The starting design is a 121-residue nanobody against the bacterial damage-inducible protein DinB, sitting with all three CDRs and part of its framework against a short helix and its surroundings. All structures and binding effects here are computed, not measured, and may be mistaken.

Target sequence: MSIAQSLLPEFEHEIAGVRRVLERIPVEHLDYRPHPKSMTLGELANHLAVMPGWVAGTLSTTDMDFDDPEIRASMPKPSSTIEGLLKTLDSGKEEAAKALAKASDADFQVIWSGRAGGKVLFSMPRIAVVRGMVLNHAVHHRAQATVYLRMLDVPVPALYGPSADEA

Starting nanobody: EVQLVESGGGLVQPGGSLRLSCAASGFSFDDYGMSWVRQAPGKGLEWVATISWDGGDIDYVDSVKGRFTISRDNAKKSLYLQMNSLRAEDTAVYYCAKLIPFFGGDNKDYRGQGTLVTVSS

Numbering is sequential along each chain and follows no antibody scheme. Binder W47 and D59 rest on target P69, while target E70 takes a hydrogen bond from binder S35 and lies against W47, T50 and L99. Binder D57 forms a salt bridge with target R72, and binder D31, W53 and P101 line the target's P76–P78 loop. In CDR3, F102 reaches target G57, T61, M64 and W112, and F103 meets target W54 and M64. Each mutant is compared with its parent, the best design up to that point.

The first mutant, G33V, replaces a CDR1 glycine that grazes target A73. Predicted binding is far weaker, and no reliable binding arrangement emerges. A branched side chain probably cannot fit so close to the target helix.

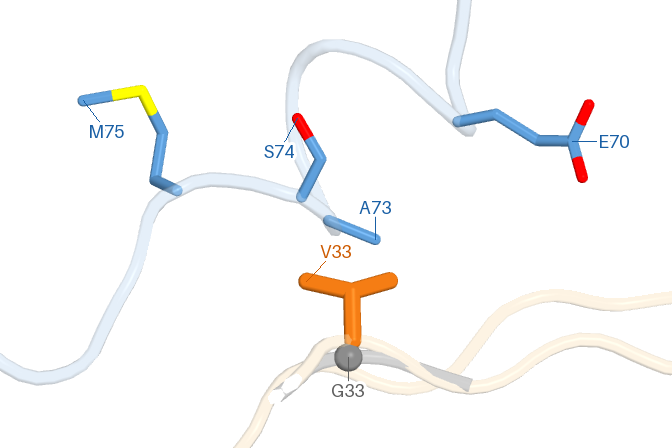
G33V laid onto the parent's pose near target E70, A73, S74 and M75, with the old residue gray, the new one orange and target residues blue. Each close-up shows one of several predicted models, with close polar atoms joined by dashes; only those that persist from model to model count as bonds in the text.

In CDR2, W53I exchanges the tryptophan lying against target K77 and P78 for isoleucine. The modelled interface deteriorates sharply, leaving the nanobody's placement uncertain. A broad indole ring suits a proline and the aliphatic stem of a lysine, and isoleucine likely cannot cover both.

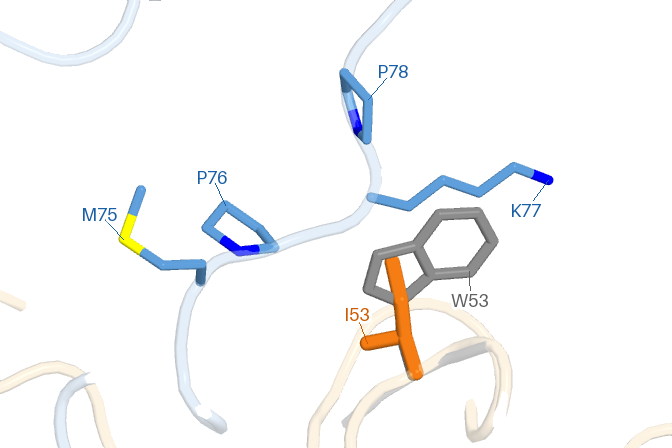
W53I on the parent's pose, beside target M75, P76, K77 and P78.

D30T alters a CDR1 aspartate in marginal contact with target K77. The substitution is predicted to be strongly deleterious, and the complex cannot be modelled with confidence. Losing a negative charge near the lysine may matter, but so light a contact does not explain so large an effect.

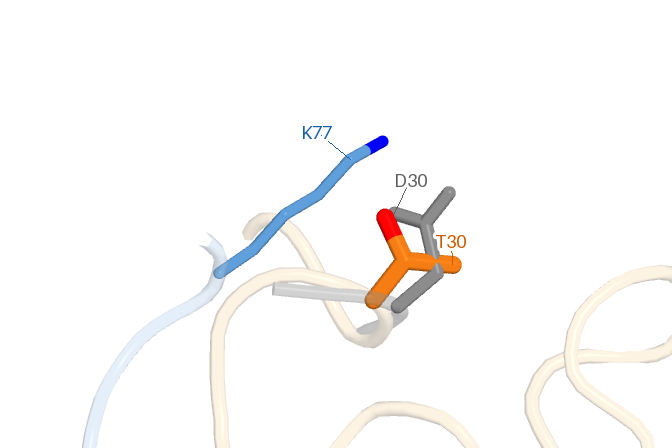
D30T on the parent's pose, with target K77.

G33A puts just a methyl group on the glycine next to target A73. Predicted binding is much weaker, with no dependable pose. Since alanine and valine fare alike, the position seems to need either the absence of a side chain or a backbone shape that glycine allows.

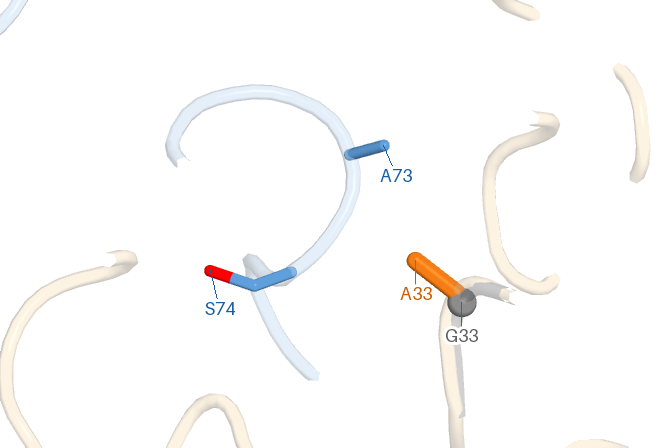
G33A on the parent's pose, near target A73 and S74.

In CDR3, I100L swaps an isoleucine that brushes target S74 for its isomer. The modelled interface improves, and this mutant becomes the parent. L100 itself still only brushes S74, but binder T50 gains contact with target A73, and binder F102 gains a backbone hydrogen bond to target S74. The F102 ring now lies among target W54, M64 and M75. Moving the branch point away from the backbone may let the loop settle differently, which would make the benefit indirect.

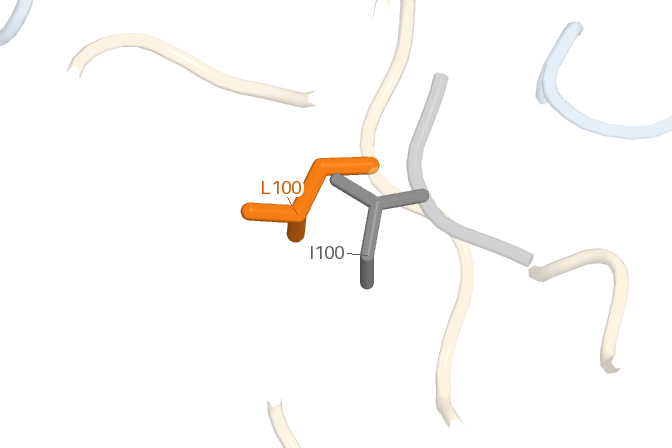
I100L, with no target residue close enough to be drawn.

L100F places an aromatic ring at the same position, where leucine skims target S74. Predicted binding is weaker, so leucine stays. F100 touches S74 just as lightly, and the changes fall on its neighbours. Binder F102 picks up target G53 and G92, and F103 picks up target M75, but F102 loses target W54 and the hydrogen bond to S74. The lost interactions appear to be worth more than their replacements.

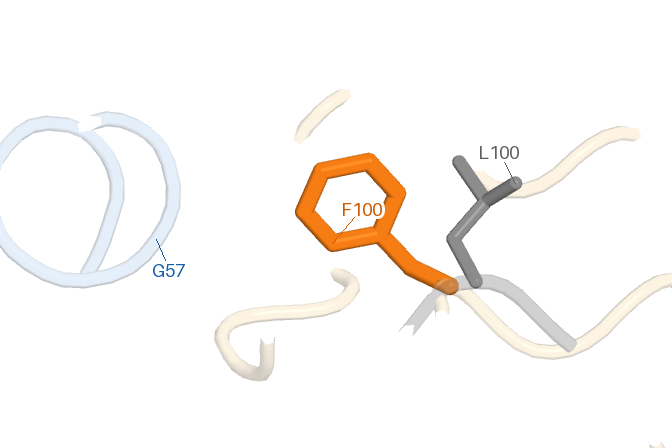
L100F, with target G57.

F102M substitutes a flexible thioether for the ring that nestles against target W54, M64 and M75, at the residue making the backbone hydrogen bond to S74. The modelled interface deteriorates severely, and no trustworthy pose remains. Methionine keeps the hydrophobic character but presumably lacks the flat, rigid surface that fits this patch.

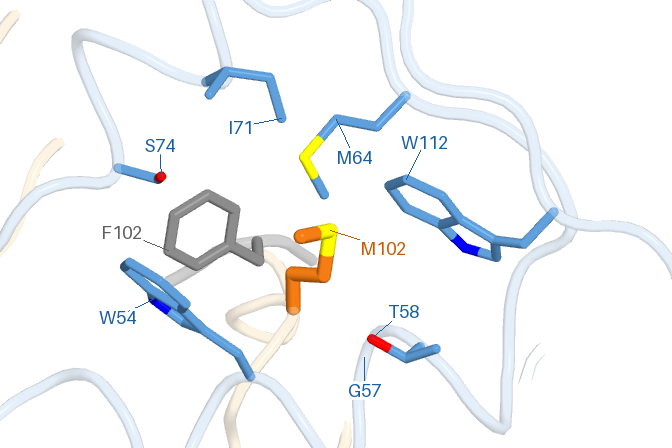
F102M on the parent's pose, among target residues including W54, M64, S74 and W112.

F102I offers the same target W54, M64 and M75 a compact, beta-branched side chain in place of the ring. This is predicted to be highly deleterious, with the binding mode left unresolved. Isoleucine may be too short to span the patch and too bulky near the backbone.

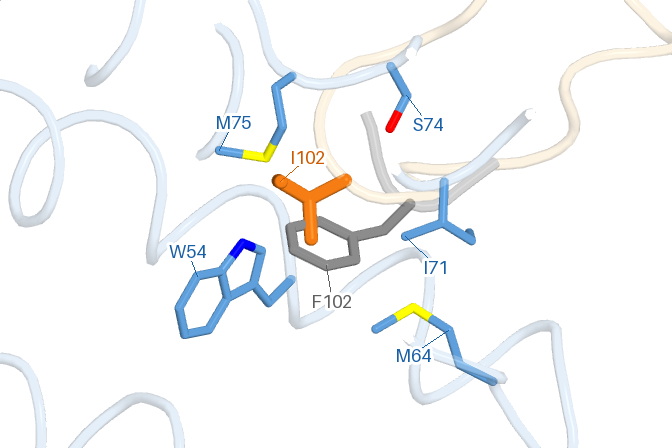
F102I, with target W54, M64, I71, S74 and M75.

G33V comes up again, now in the parent carrying I100L, where the glycine still lies just within reach of target A73. Predicted binding is far weaker and the pose is uncertain. The CDR3 substitution has apparently done nothing to relax the constraint on this CDR1 position.

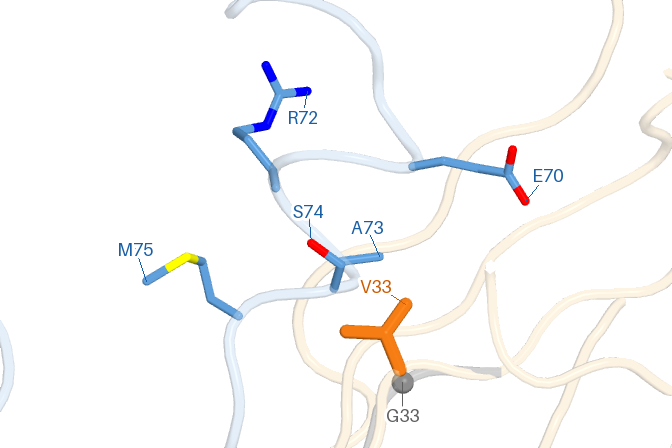
G33V on the I100L parent's pose, near target E70, R72, A73, S74 and M75.

D57P changes a CDR2 aspartate that, in this parent, makes only glancing contact with target R72. The modelled interface deteriorates greatly, and the nanobody has no well-defined placement. Proline removes the charge near the arginine, eliminates a backbone NH and restricts the loop, and any of these could be responsible.

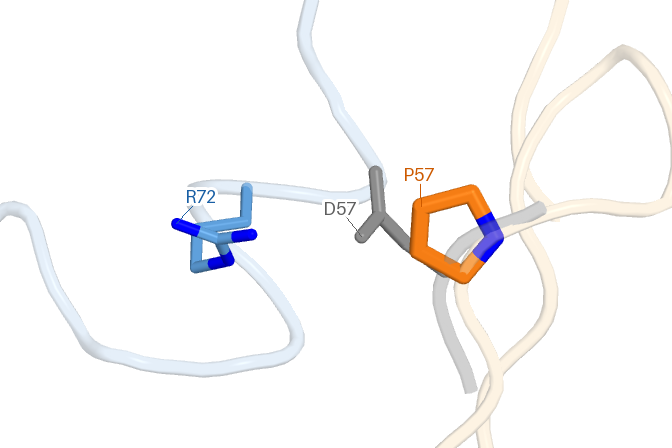
D57P, with target R72.

F102L puts leucine where phenylalanine contacts target W54, M64 and M75. Much weaker binding is predicted, without a reliable pose. Leucine is not beta-branched, so branching alone cannot account for the results here. What methionine, isoleucine and leucine all lack is the aromatic ring, whose size and shape probably suit the tryptophan and methionines around it.

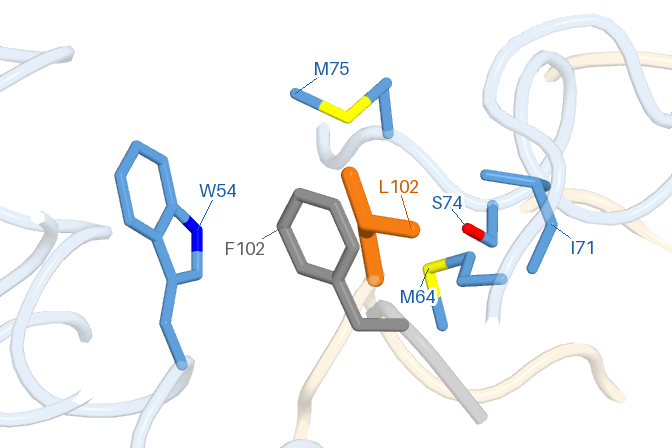
F102L, with target W54, M64, I71, S74 and M75.

L99V shortens the CDR3 leucine that lies across target E70, A73 and S74. The substitution is predicted to be strongly deleterious, and no convincing complex forms in the model. Valine likely falls short of the helix face, leaving a gap in the middle of the interface.

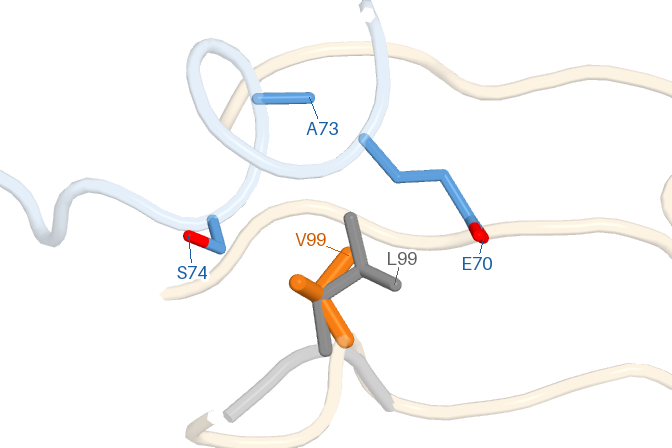
L99V on the parent's pose, against target E70, A73 and S74.

F103G removes a side chain that met target W54 and M64 in the starting design but only grazes target I71 in the current parent. Predicted binding is stronger, and the substitution is carried forward with I100L. G103 lightly touches target S60 and S74. Elsewhere, binder Y32 gains target P76 and L100 gains target E95, while S35 loses its hydrogen bond to target E70, W47 loses target P69 and T50 loses target A73. This mixed exchange does not clearly explain the gain, though shedding an underused ring may free the loop to fit better.

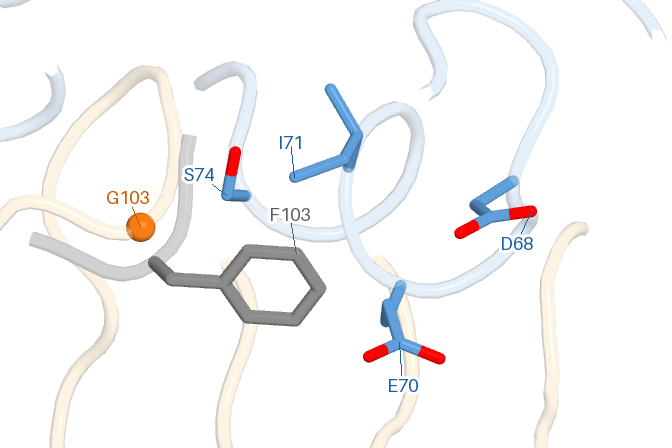
F103G, with target D68, E70, I71 and S74.

G104K adds a long, positively charged side chain at the adjacent glycine, which has faint contacts with target A56, G57 and S60. The modelled interface improves, making this mutant the parent. K104 faces a different part of the target, forming a salt bridge with D68 and lying along E70 and I71. The hydrogen bond from binder S35 to target E70 returns, and binder W47 and T50 pick up target P69, although binder D57 loses target R72. Lysine plausibly works by bringing its charge to an acidic patch while its stem covers the isoleucine.

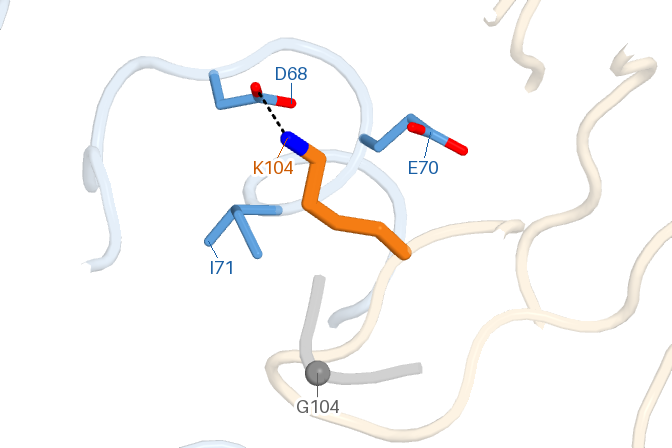
G104K, with the parent laid onto the new pose, beside target D68, E70 and I71.

K104F trades that lysine, paired with target D68 and resting on E70 and I71, for an uncharged ring. Predicted binding is far weaker, and lysine is kept. F104 settles against target W54, G57 and M64, and the D68 salt bridge is gone. Binder D31 exchanges its backbone hydrogen bond and packing with target K77 for a salt bridge, and Y32 leaves target P76. Binder T50 gains target A73 and F102 bonds backbone to backbone with target S74, but these gains seem not to offset the lost D68 pairing and the disturbed CDR1.

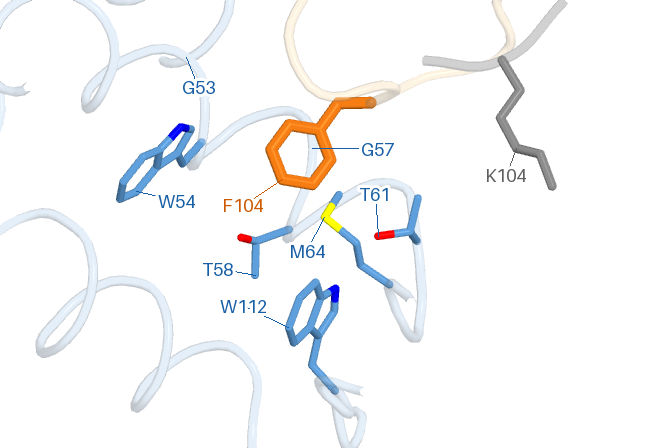
K104F, with the parent laid onto the new pose, near target residues including W54, G57 and M64.

The best design overall carries I100L, F103G and G104K. Its predicted binding is far stronger than that of the starting design, and its interface is modelled with confidence.

Final nanobody: EVQLVESGGGLVQPGGSLRLSCAASGFSFDDYGMSWVRQAPGKGLEWVATISWDGGDIDYVDSVKGRFTISRDNAKKSLYLQMNSLRAEDTAVYYCAKLLPFGKGDNKDYRGQGTLVTVSS

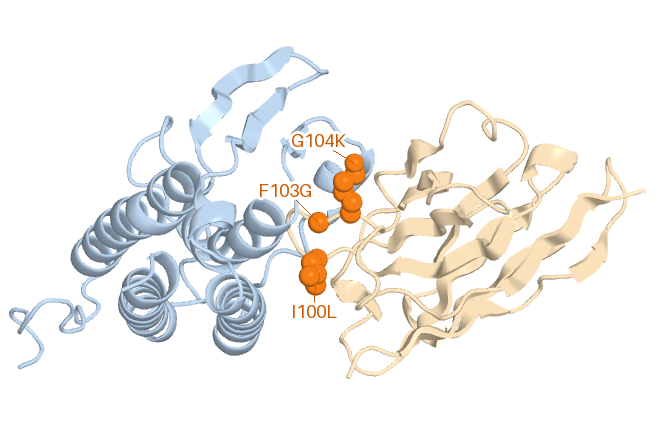
The final complex, with DinB pale blue, the nanobody pale orange and the side chains that differ from the start as orange spheres.

The predictions favor a binder that holds the target's P69–S74 helix and the surfaces on either side. Binder position 102 wants phenylalanine against target W54, M64 and M75. Position 99 wants leucine's reach across the helix, position 53 a broad ring over the P76–P78 loop, and position 104 a lysine beside target D68 and E70. Binder S35, W47 and T50 support the helix at P69 and E70, though none was varied.

Positions with little direct contact matter too: the models prefer glycine at 33 and 103, leucine at 100, and the existing aspartates at 30 and 57. They argue against adding bulk at 33, replacing the rings at 53 or 102 with aliphatic side chains, or putting proline at 57. They also discourage loading CDR3 with aromatics, since phenylalanine is favored at 102 but loses to other residues at 100, 103 and 104.